# Mutating a minibinder against a putative head tail adaptor

The target was a putative head tail adaptor from unclassified Caudoviricetes.

Target sequence: MAKSVRTGEMRTAVEFYSVEHGINANGFPTETEKALFSGPVACKWVTAHGSEAMENMRLNLEQTATLTTRYTPKITVRSRCRRKDDPAGQEWEIVNLNDVEGRHKTLEIYVRRVVKA

Starting minibinder sequence: SSEREREKARLWEEVDRLDERIDVAVDELYEVEHSPDANSPAGKKRKAELKAEIKKLEAERSKPFWKIFQ

Here is the predicted structure of the unmutated complex.
Amino acid sequence: MAKSVRTGEMRTAVEFYSVEHGINANGFPTETEKALFSGPVACKWVTAHGSEAMENMRLNLEQTATLTTRYTPKITVRSRCRRKDDPAGQEWEIVNLNDVEGRHKTLEIYVRRVVKA
Amino acid sequence: SSEREREKARLWEEVDRLDERIDVAVDELYEVEHSPDANSPAGKKRKAELKAEIKKLEAERSKPFWKIFQ
Repeated sequence: MAKSVRTGEMRTAVEFYSVEHGINANGFPTETEKALFSGPVACKWVTAHGSEAMENMRLNLEQTATLTTRYTPKITVRSRCRRKDDPAGQEWEIVNLNDVEGRHKTLEIYVRRVVKA
Repeated sequence: SSEREREKARLWEEVDRLDERIDVAVDELYEVEHSPDANSPAGKKRKAELKAEIKKLEAERSKPFWKIFQ
């Protein structure tokens, strides 16, 4: 029987946040991060690999991943995230969202690695 | 430390028990939503009860989960 991702598969701790833009006292642009939740969100995390990863490398695209978690309206395509278990703090940006079957139960989140210039 | 690792093991056991309960409730909600009585008064009441139970269990799950990653 085809069923949605089980809760027990959601074992990756992911911090979601928005980036707020402002201006400091000297008139220069600043960015601040505002957490979307009071703590990390449990997600299933699947990093692209195999033929998909090879195609991304060939096209000079950054690494991608698919996250699955419980549905929430707080996460938008303007949100970013970090894995709690990544000491380097690699930032990922959201490229798409899918409310699975439109049922407001499971959210698929498609992310790509943010590349520093 | 070995004490922190034992604490994490206990926290994961708590998370695992909550995950089993959540998955059972989610499965039951799916069955009710796909039953012929889904939109009856009893079906609507049962769906609301299951949604509330899932929300409660997810809140209970978040505490041990957050502690694992502190």

All structures and outcomes described here were predicted by computation, and none was measured in an experiment.

## Round 1: Asp16Glu, Tyr30Leu, Glu33Gln and Phe65Trp

Together, Asp16Glu, Tyr30Leu, Glu33Gln and Phe65Trp were predicted to impair binding severely. In the starting binder, Asp16 and Glu33 formed salt bridges with target Arg11 and Lys105, respectively. Tyr30 rested against target Arg103, and Phe65 against target Ala13, Pro40 and Ala42. The variant could not be placed reliably, and no single mutation could be blamed.

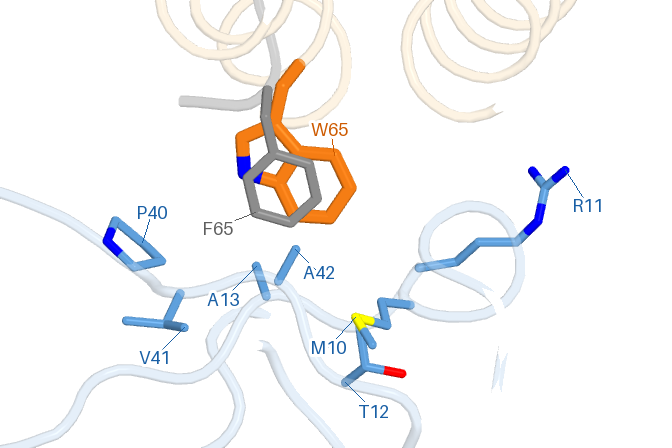
Phe65Trp, with the old side chain in gray, the new one in orange, and target residues including Ala13, Pro40 and Ala42 in blue. Throughout, dashed lines are the polar contacts of just the one model drawn; the text counts only contacts that most of the models share.

## Round 2: Asp27Tyr

Predicted affinity was far lower with Asp27Tyr. The binder's aspartate had paired with target Lys3 and Arg6, and the variant found no convincing binding position. A bulky, neutral ring probably suited this positively charged patch poorly.

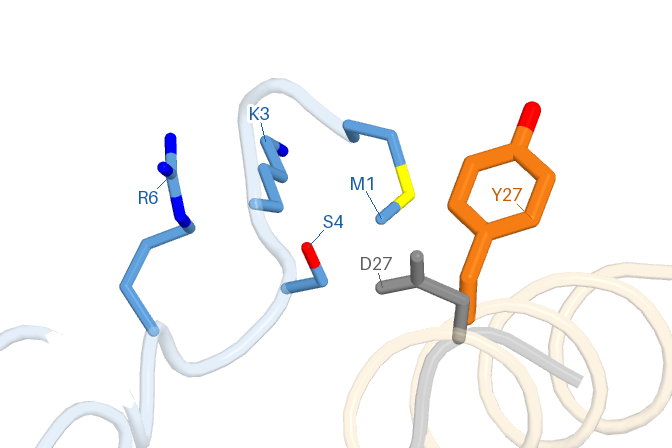
Asp27Tyr beside target Met1, Lys3, Ser4 and Arg6.

## Round 3: Val26Ser

Val26Ser was predicted to improve binding and entered the working design. Valine had only grazed target Arg70, while serine lightly brushed both Arg70 and Lys105. A small polar side chain may have suited these charged neighbors better, though such faint contacts explained little.

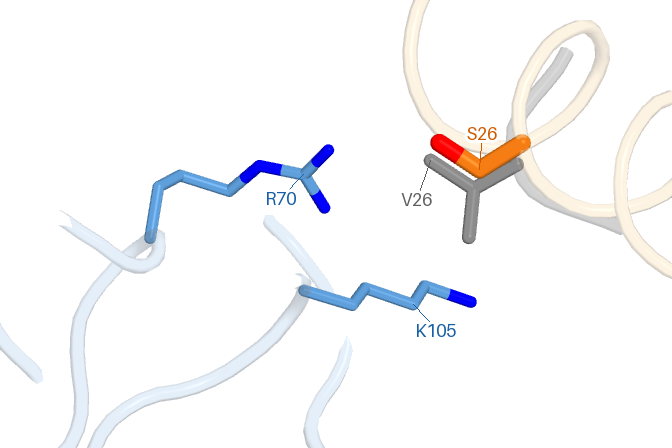
Val26Ser near target Arg70 and Lys105.

## Round 4: Ile22Leu

Ile22Leu was predicted to stabilize the complex and was kept. Isoleucine had leaned on target Thr7, whereas leucine, which branches farther from the backbone, lay against target Arg70. Binder Asp27 also gained a salt bridge to target Lys105, while binder Glu33 lost one to target Arg103. The new shape may have let the first helix sit more comfortably.

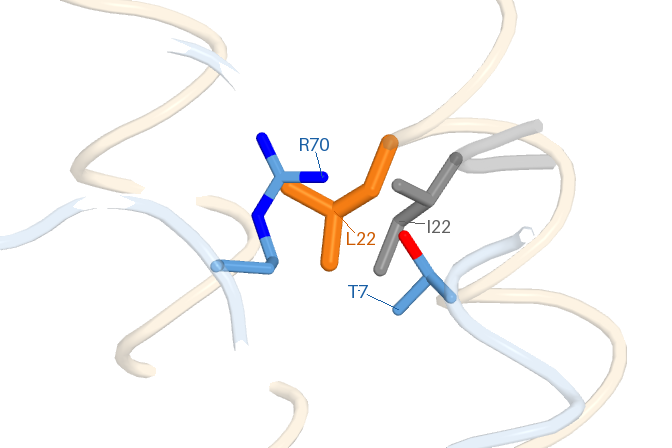
Ile22Leu with target Thr7 and Arg70.

## Round 5: Arg61Asn

Arg61Asn was predicted to weaken binding greatly. From the binder's second helix, arginine had made a hydrogen bond to the backbone of target Met10. No trustworthy arrangement emerged with asparagine, which was perhaps too short to reach the target.

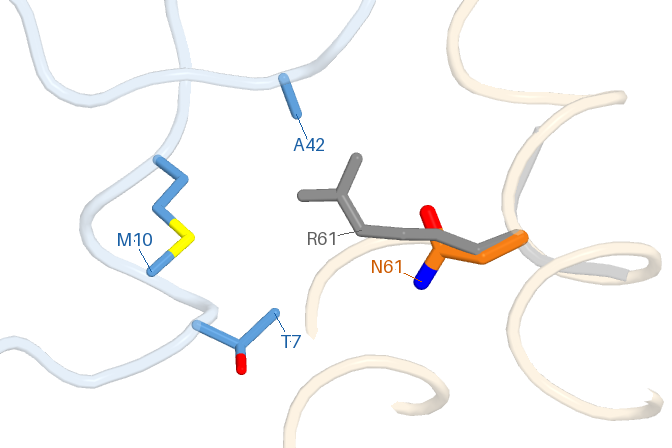
Arg61Asn laid onto the earlier design's pose, with target Thr7, Met10 and Ala42.

## Round 6: Ser26Ala

Ser26Ala was predicted to be highly damaging. In the working design, Ser26 by now formed a hydrogen bond with target Arg70 and touched target Lys105. Alanine kept only the lysine contact, the binder shifted, and its Asp16 lost the salt bridge to target Arg11. Since alanine is serine without the hydroxyl, that group probably helped hold the binder in place.

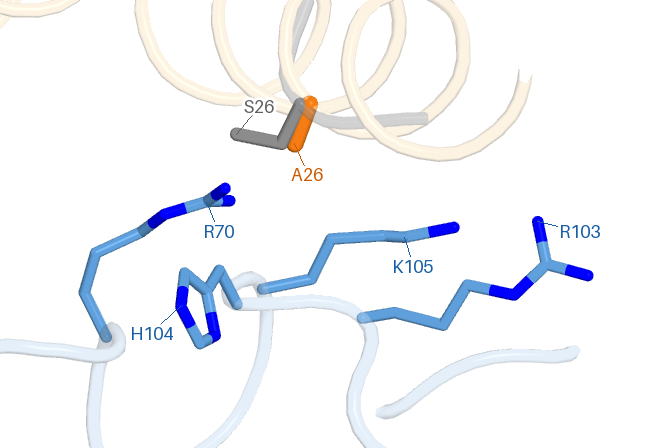
Ser26Ala near target Arg70, Arg103 and Lys105, with the old binder laid onto the new pose.

## Round 7: Asp23Tyr, Tyr30Asp, Phe65Tyr and Trp66Ser

The combination of Asp23Tyr, Tyr30Asp, Phe65Tyr and Trp66Ser was predicted to destabilize the complex severely. Binder Asp23 had formed salt bridges with target Arg6 and Arg70 and hydrogen bonds with target Thr7. The replaced aromatics had covered target Arg103, Ala13 and the stretch from Ser38 to Ala42. The variant had no dependable placement, and the effects of the mutations could not be separated.

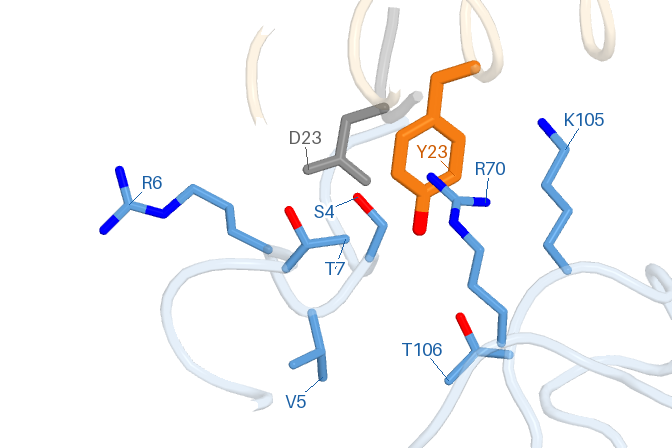
Asp23Tyr among target residues including Arg6, Thr7, Arg70 and Lys105.

## Round 8: Tyr30Arg

With Tyr30Arg, predicted affinity was much lower. The tyrosine had lain against target Arg103, but arginine found no lasting partner, and binder Asp23 lost its hold on target Thr7. An aromatic ring can lie comfortably along an arginine, whereas another positive charge was probably repelled.

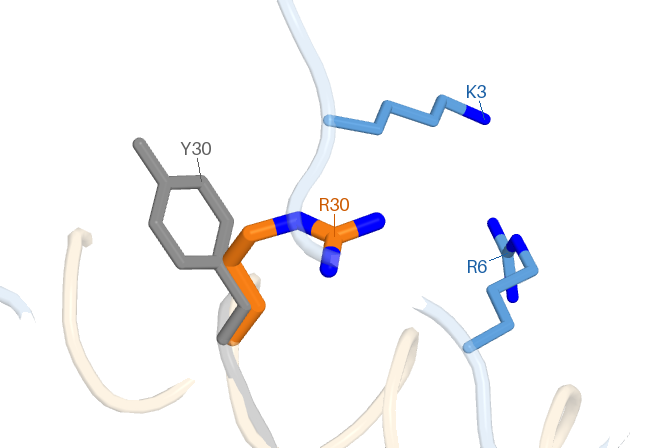
Tyr30Arg near target Lys3 and Arg6, with the old binder laid onto the new pose.

## Round 9: Glu58Arg

Glu58Arg was predicted to impair binding sharply. The binder's glutamate had formed a salt bridge with target Arg70. Its replacement still touched that residue but brought like charges together, a plausible source of strain. Binder Asp23 again lost its hydrogen bonds to target Thr7.

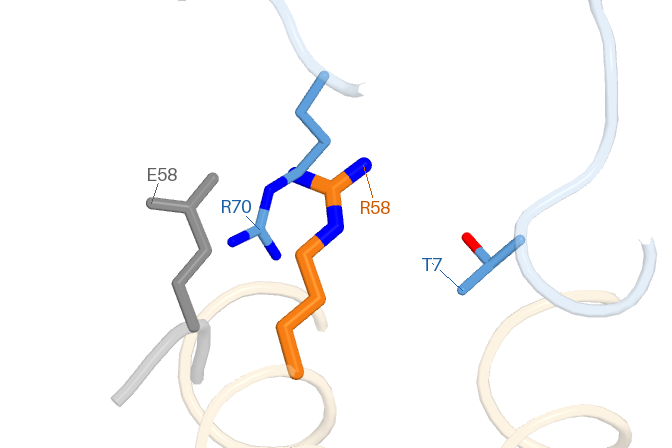
Glu58Arg beside target Thr7 and Arg70.

## Round 10: Asp23Asn

Asp23Asn was predicted to be very damaging. Binder Asp23 had engaged target Arg6, Thr7 and Arg70, and the variant could not be positioned with any certainty. Asparagine has nearly the same shape and can still form hydrogen bonds, so the missing negative charge was the likeliest cause.

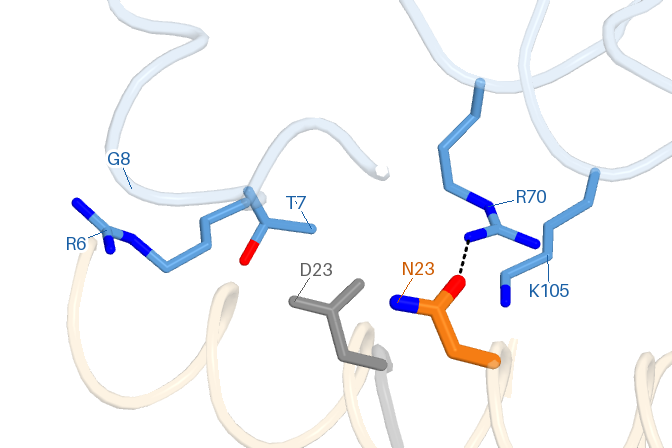
Asp23Asn with target Arg6, Thr7, Gly8, Arg70 and Lys105.

## Round 11: Phe65Lys

Phe65Lys was predicted to destabilize the complex greatly. The ring had covered target Ala13, Val41 and Ala42, while lysine made no persistent contact and the binder moved. A flexible, charged side chain was probably a poor match for this nonpolar patch.

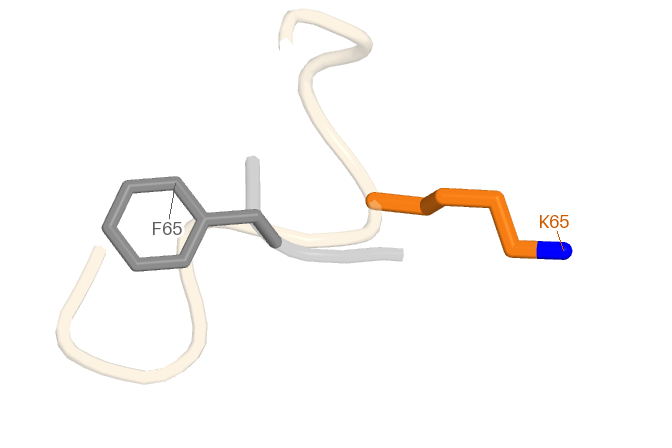
Phe65Lys, with the old binder laid onto the new pose and no target residue close enough to draw.

## Round 12: Arg61Tyr

Arg61Tyr was predicted to strengthen binding and joined the working design. The hydrogen bond to the backbone of target Met10 gave way to packing against target Arg70. The binder shifted, bringing its Trp12, Val15 and Asp16 onto target Thr7 and breaking the salt bridge from Asp16 to target Arg11. Set beside Arg61Asn, this suggested that reach and packing surface mattered more than the original hydrogen bond.

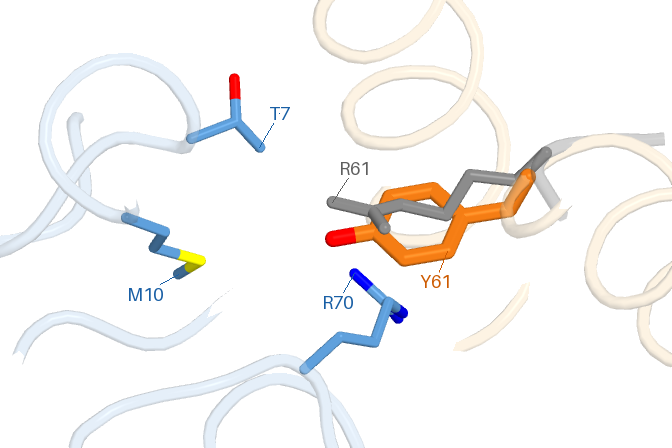
Arg61Tyr near target Thr7, Met10 and Arg70, with the old binder laid onto the new pose.

## Round 13: Glu33Lys

Predicted affinity was far lower after Glu33Lys. Neither side chain touched the target consistently, although binder Asp27 lost its packing against target Lys105. The contacts did not explain so large an effect, but longer-range repulsion from the target's basic residues was one possibility.

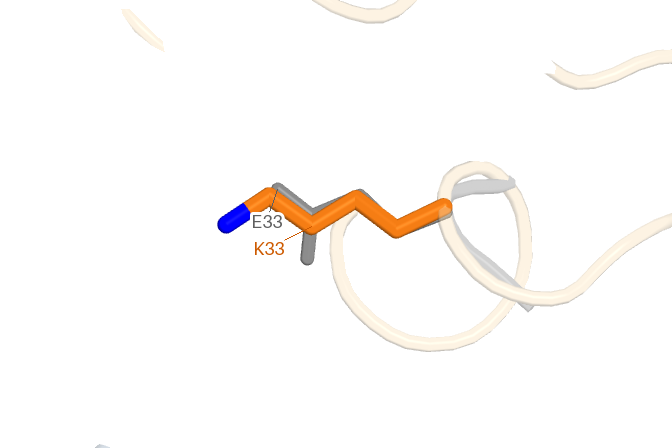
Glu33Lys, with the old binder laid onto the new pose and no target residue near enough to show.

## Round 14: Asp23Glu, Asp27Glu, Tyr30Phe and Phe69Trp

Asp23Glu, Asp27Glu, Tyr30Phe and Phe69Trp were jointly predicted to weaken binding severely. Binder Asp23 had paired with target Lys3 and Arg70, and Asp27 with target Arg103 and Lys105. Tyr30 had also met target Arg103, while Phe69 sat among target residues including Ala13 and Lys84. Each mutation preserved its chemical class, yet no credible complex emerged, hinting that exact shape mattered somewhere in the set.

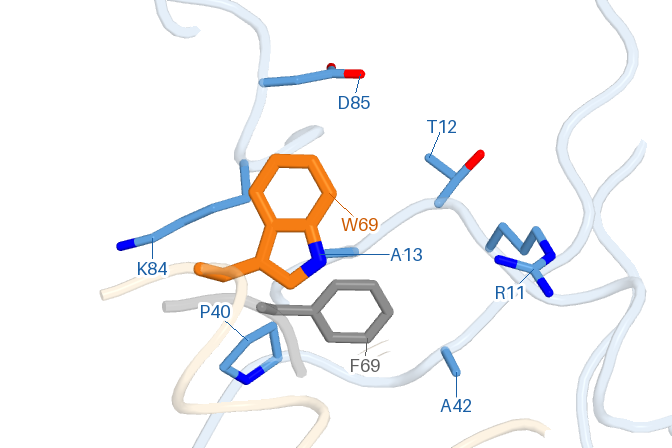
Phe69Trp among target residues including Arg11, Ala13, Pro40 and Lys84.

## Round 15: Asp27Glu

Asp27Glu alone was predicted to impair binding heavily. The aspartate had bridged to target Arg103 and Lys105, and glutamate left the binder's position unresolved. With the charge unchanged, the extra length was the probable fault. This mutation could have sufficed to explain the previous round, though that did not clear the others.

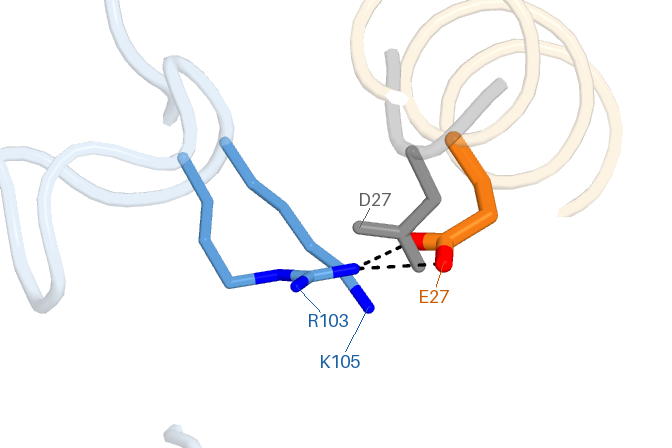
Asp27Glu beside target Arg103 and Lys105.

## Round 16: Trp66Gln

Trp66Gln was predicted to be tolerated, with essentially no change in binding, and was not adopted in this round. Tryptophan had rested on target Ser38 and Gly39, while glutamine formed hydrogen bonds with the backbone and side chain of Ser38. Polar contacts with this loop apparently made up for the lost packing.

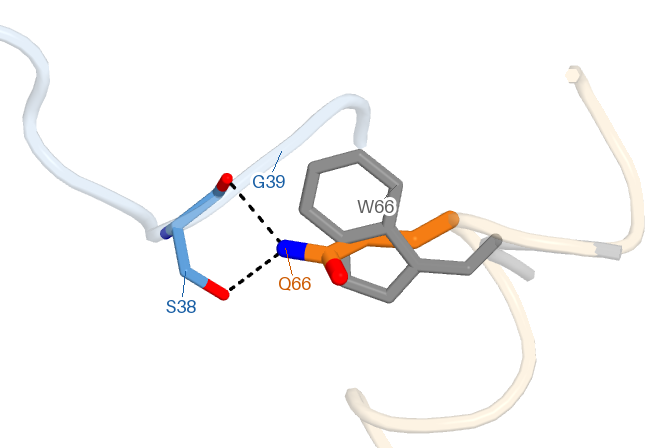
Trp66Gln next to target Ser38 and Gly39.

## Round 17: Asp19Gly, Ala38Gly, Glu58Tyr and Trp66Gln

As a group, Asp19Gly, Ala38Gly, Glu58Tyr and Trp66Gln were predicted to be advantageous, and all were carried forward. Binder position 19 gave up salt bridges to target Lys3 and Arg70 and now only skimmed target Thr7. Position 38, in the binder's loop, had no stable contact before or after. Tyr58 settled against target Arg70, which Glu58 had no longer been engaging, and Gln66 lay on target Gly39 and Pro40, where tryptophan had covered Ser38 and Gly39.

The binder shifted again, restoring salt bridges from its Asp16 to target Arg11 and from its Asp23 to target Arg6. No individual mutation could be credited.

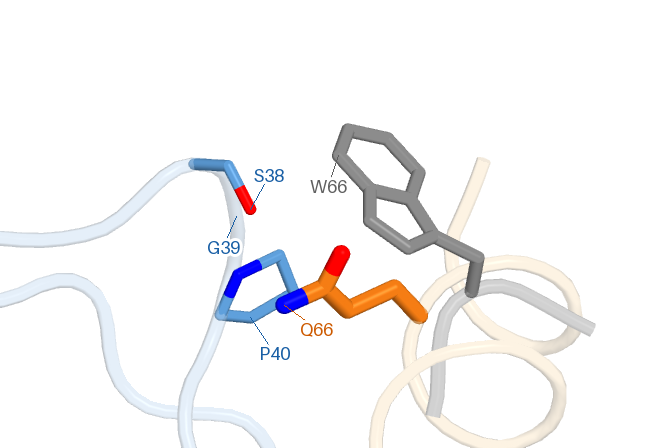
Trp66Gln with target Ser38, Gly39 and Pro40.

## Round 18: Lys44Arg

Lys44Arg was predicted to be neutral, and the working design stayed as it was. Neither residue at this position in the binder's second helix held a contact with the target, and the charge was conserved, which likely explained the indifference.

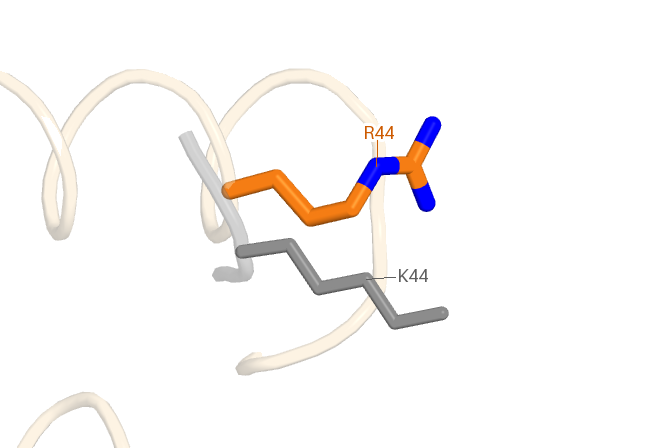
Lys44Arg, with no target residue close enough to draw.

## The final design

The best design came from round 17, and its predicted binding was far better than at the start. It carried Asp19Gly, Ile22Leu, Val26Ser, Ala38Gly, Glu58Tyr, Arg61Tyr and Trp66Gln, and its interface was modelled with confidence.

Final sequence: SSEREREKARLWEEVDRLGERLDVASDELYEVEHSPDGNSPAGKKRKAELKAEIKKLYAEYSKPFQKIFQ

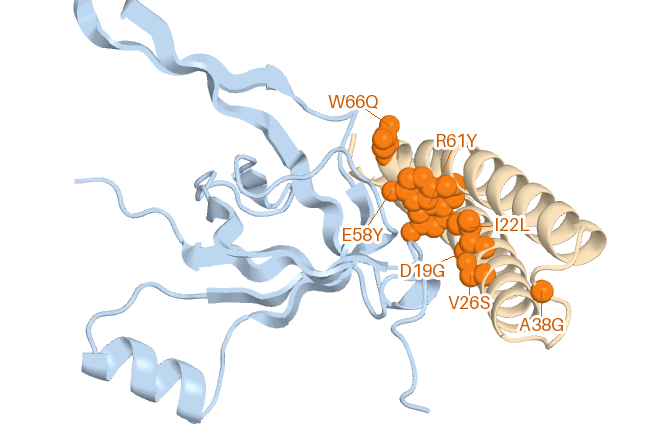
The whole final complex, with the target in pale blue, the binder in pale orange and the side chains that differ from the start as orange spheres.

## What this target wants from a binder

On the binder's first helix, the predictions favored short acidic and polar side chains facing the target's basic surface. Asp23 engaged target Arg6, Thr7 and Arg70, Asp27 paired with target Arg6 and Lys105, and the Ser26 hydroxyl reached target Arg70. Around them, Leu22 was preferred to isoleucine, and Tyr30 supplied a ring against target Arg103. Binder Trp12 and Asp16 met target Arg11, but neither was tested alone.

On the second helix, the predictions favored aromatic packing, with Phe65 over target Ala13, Val41 and Ala42, and Tyr61 against target Thr7 and Ala42. Binder Tyr58 and Phe69 added packing whose separate value remained unknown, while position 66 accepted either tryptophan or glutamine.

The predictions argued against positive charge at binder positions 30, 33, 58 and 65, and against a short amide at 61. They also warned against trusting conservative mutations in the polar center of the interface: neutralizing Asp23, lengthening Asp27 or removing the Ser26 hydroxyl each lowered predicted affinity sharply.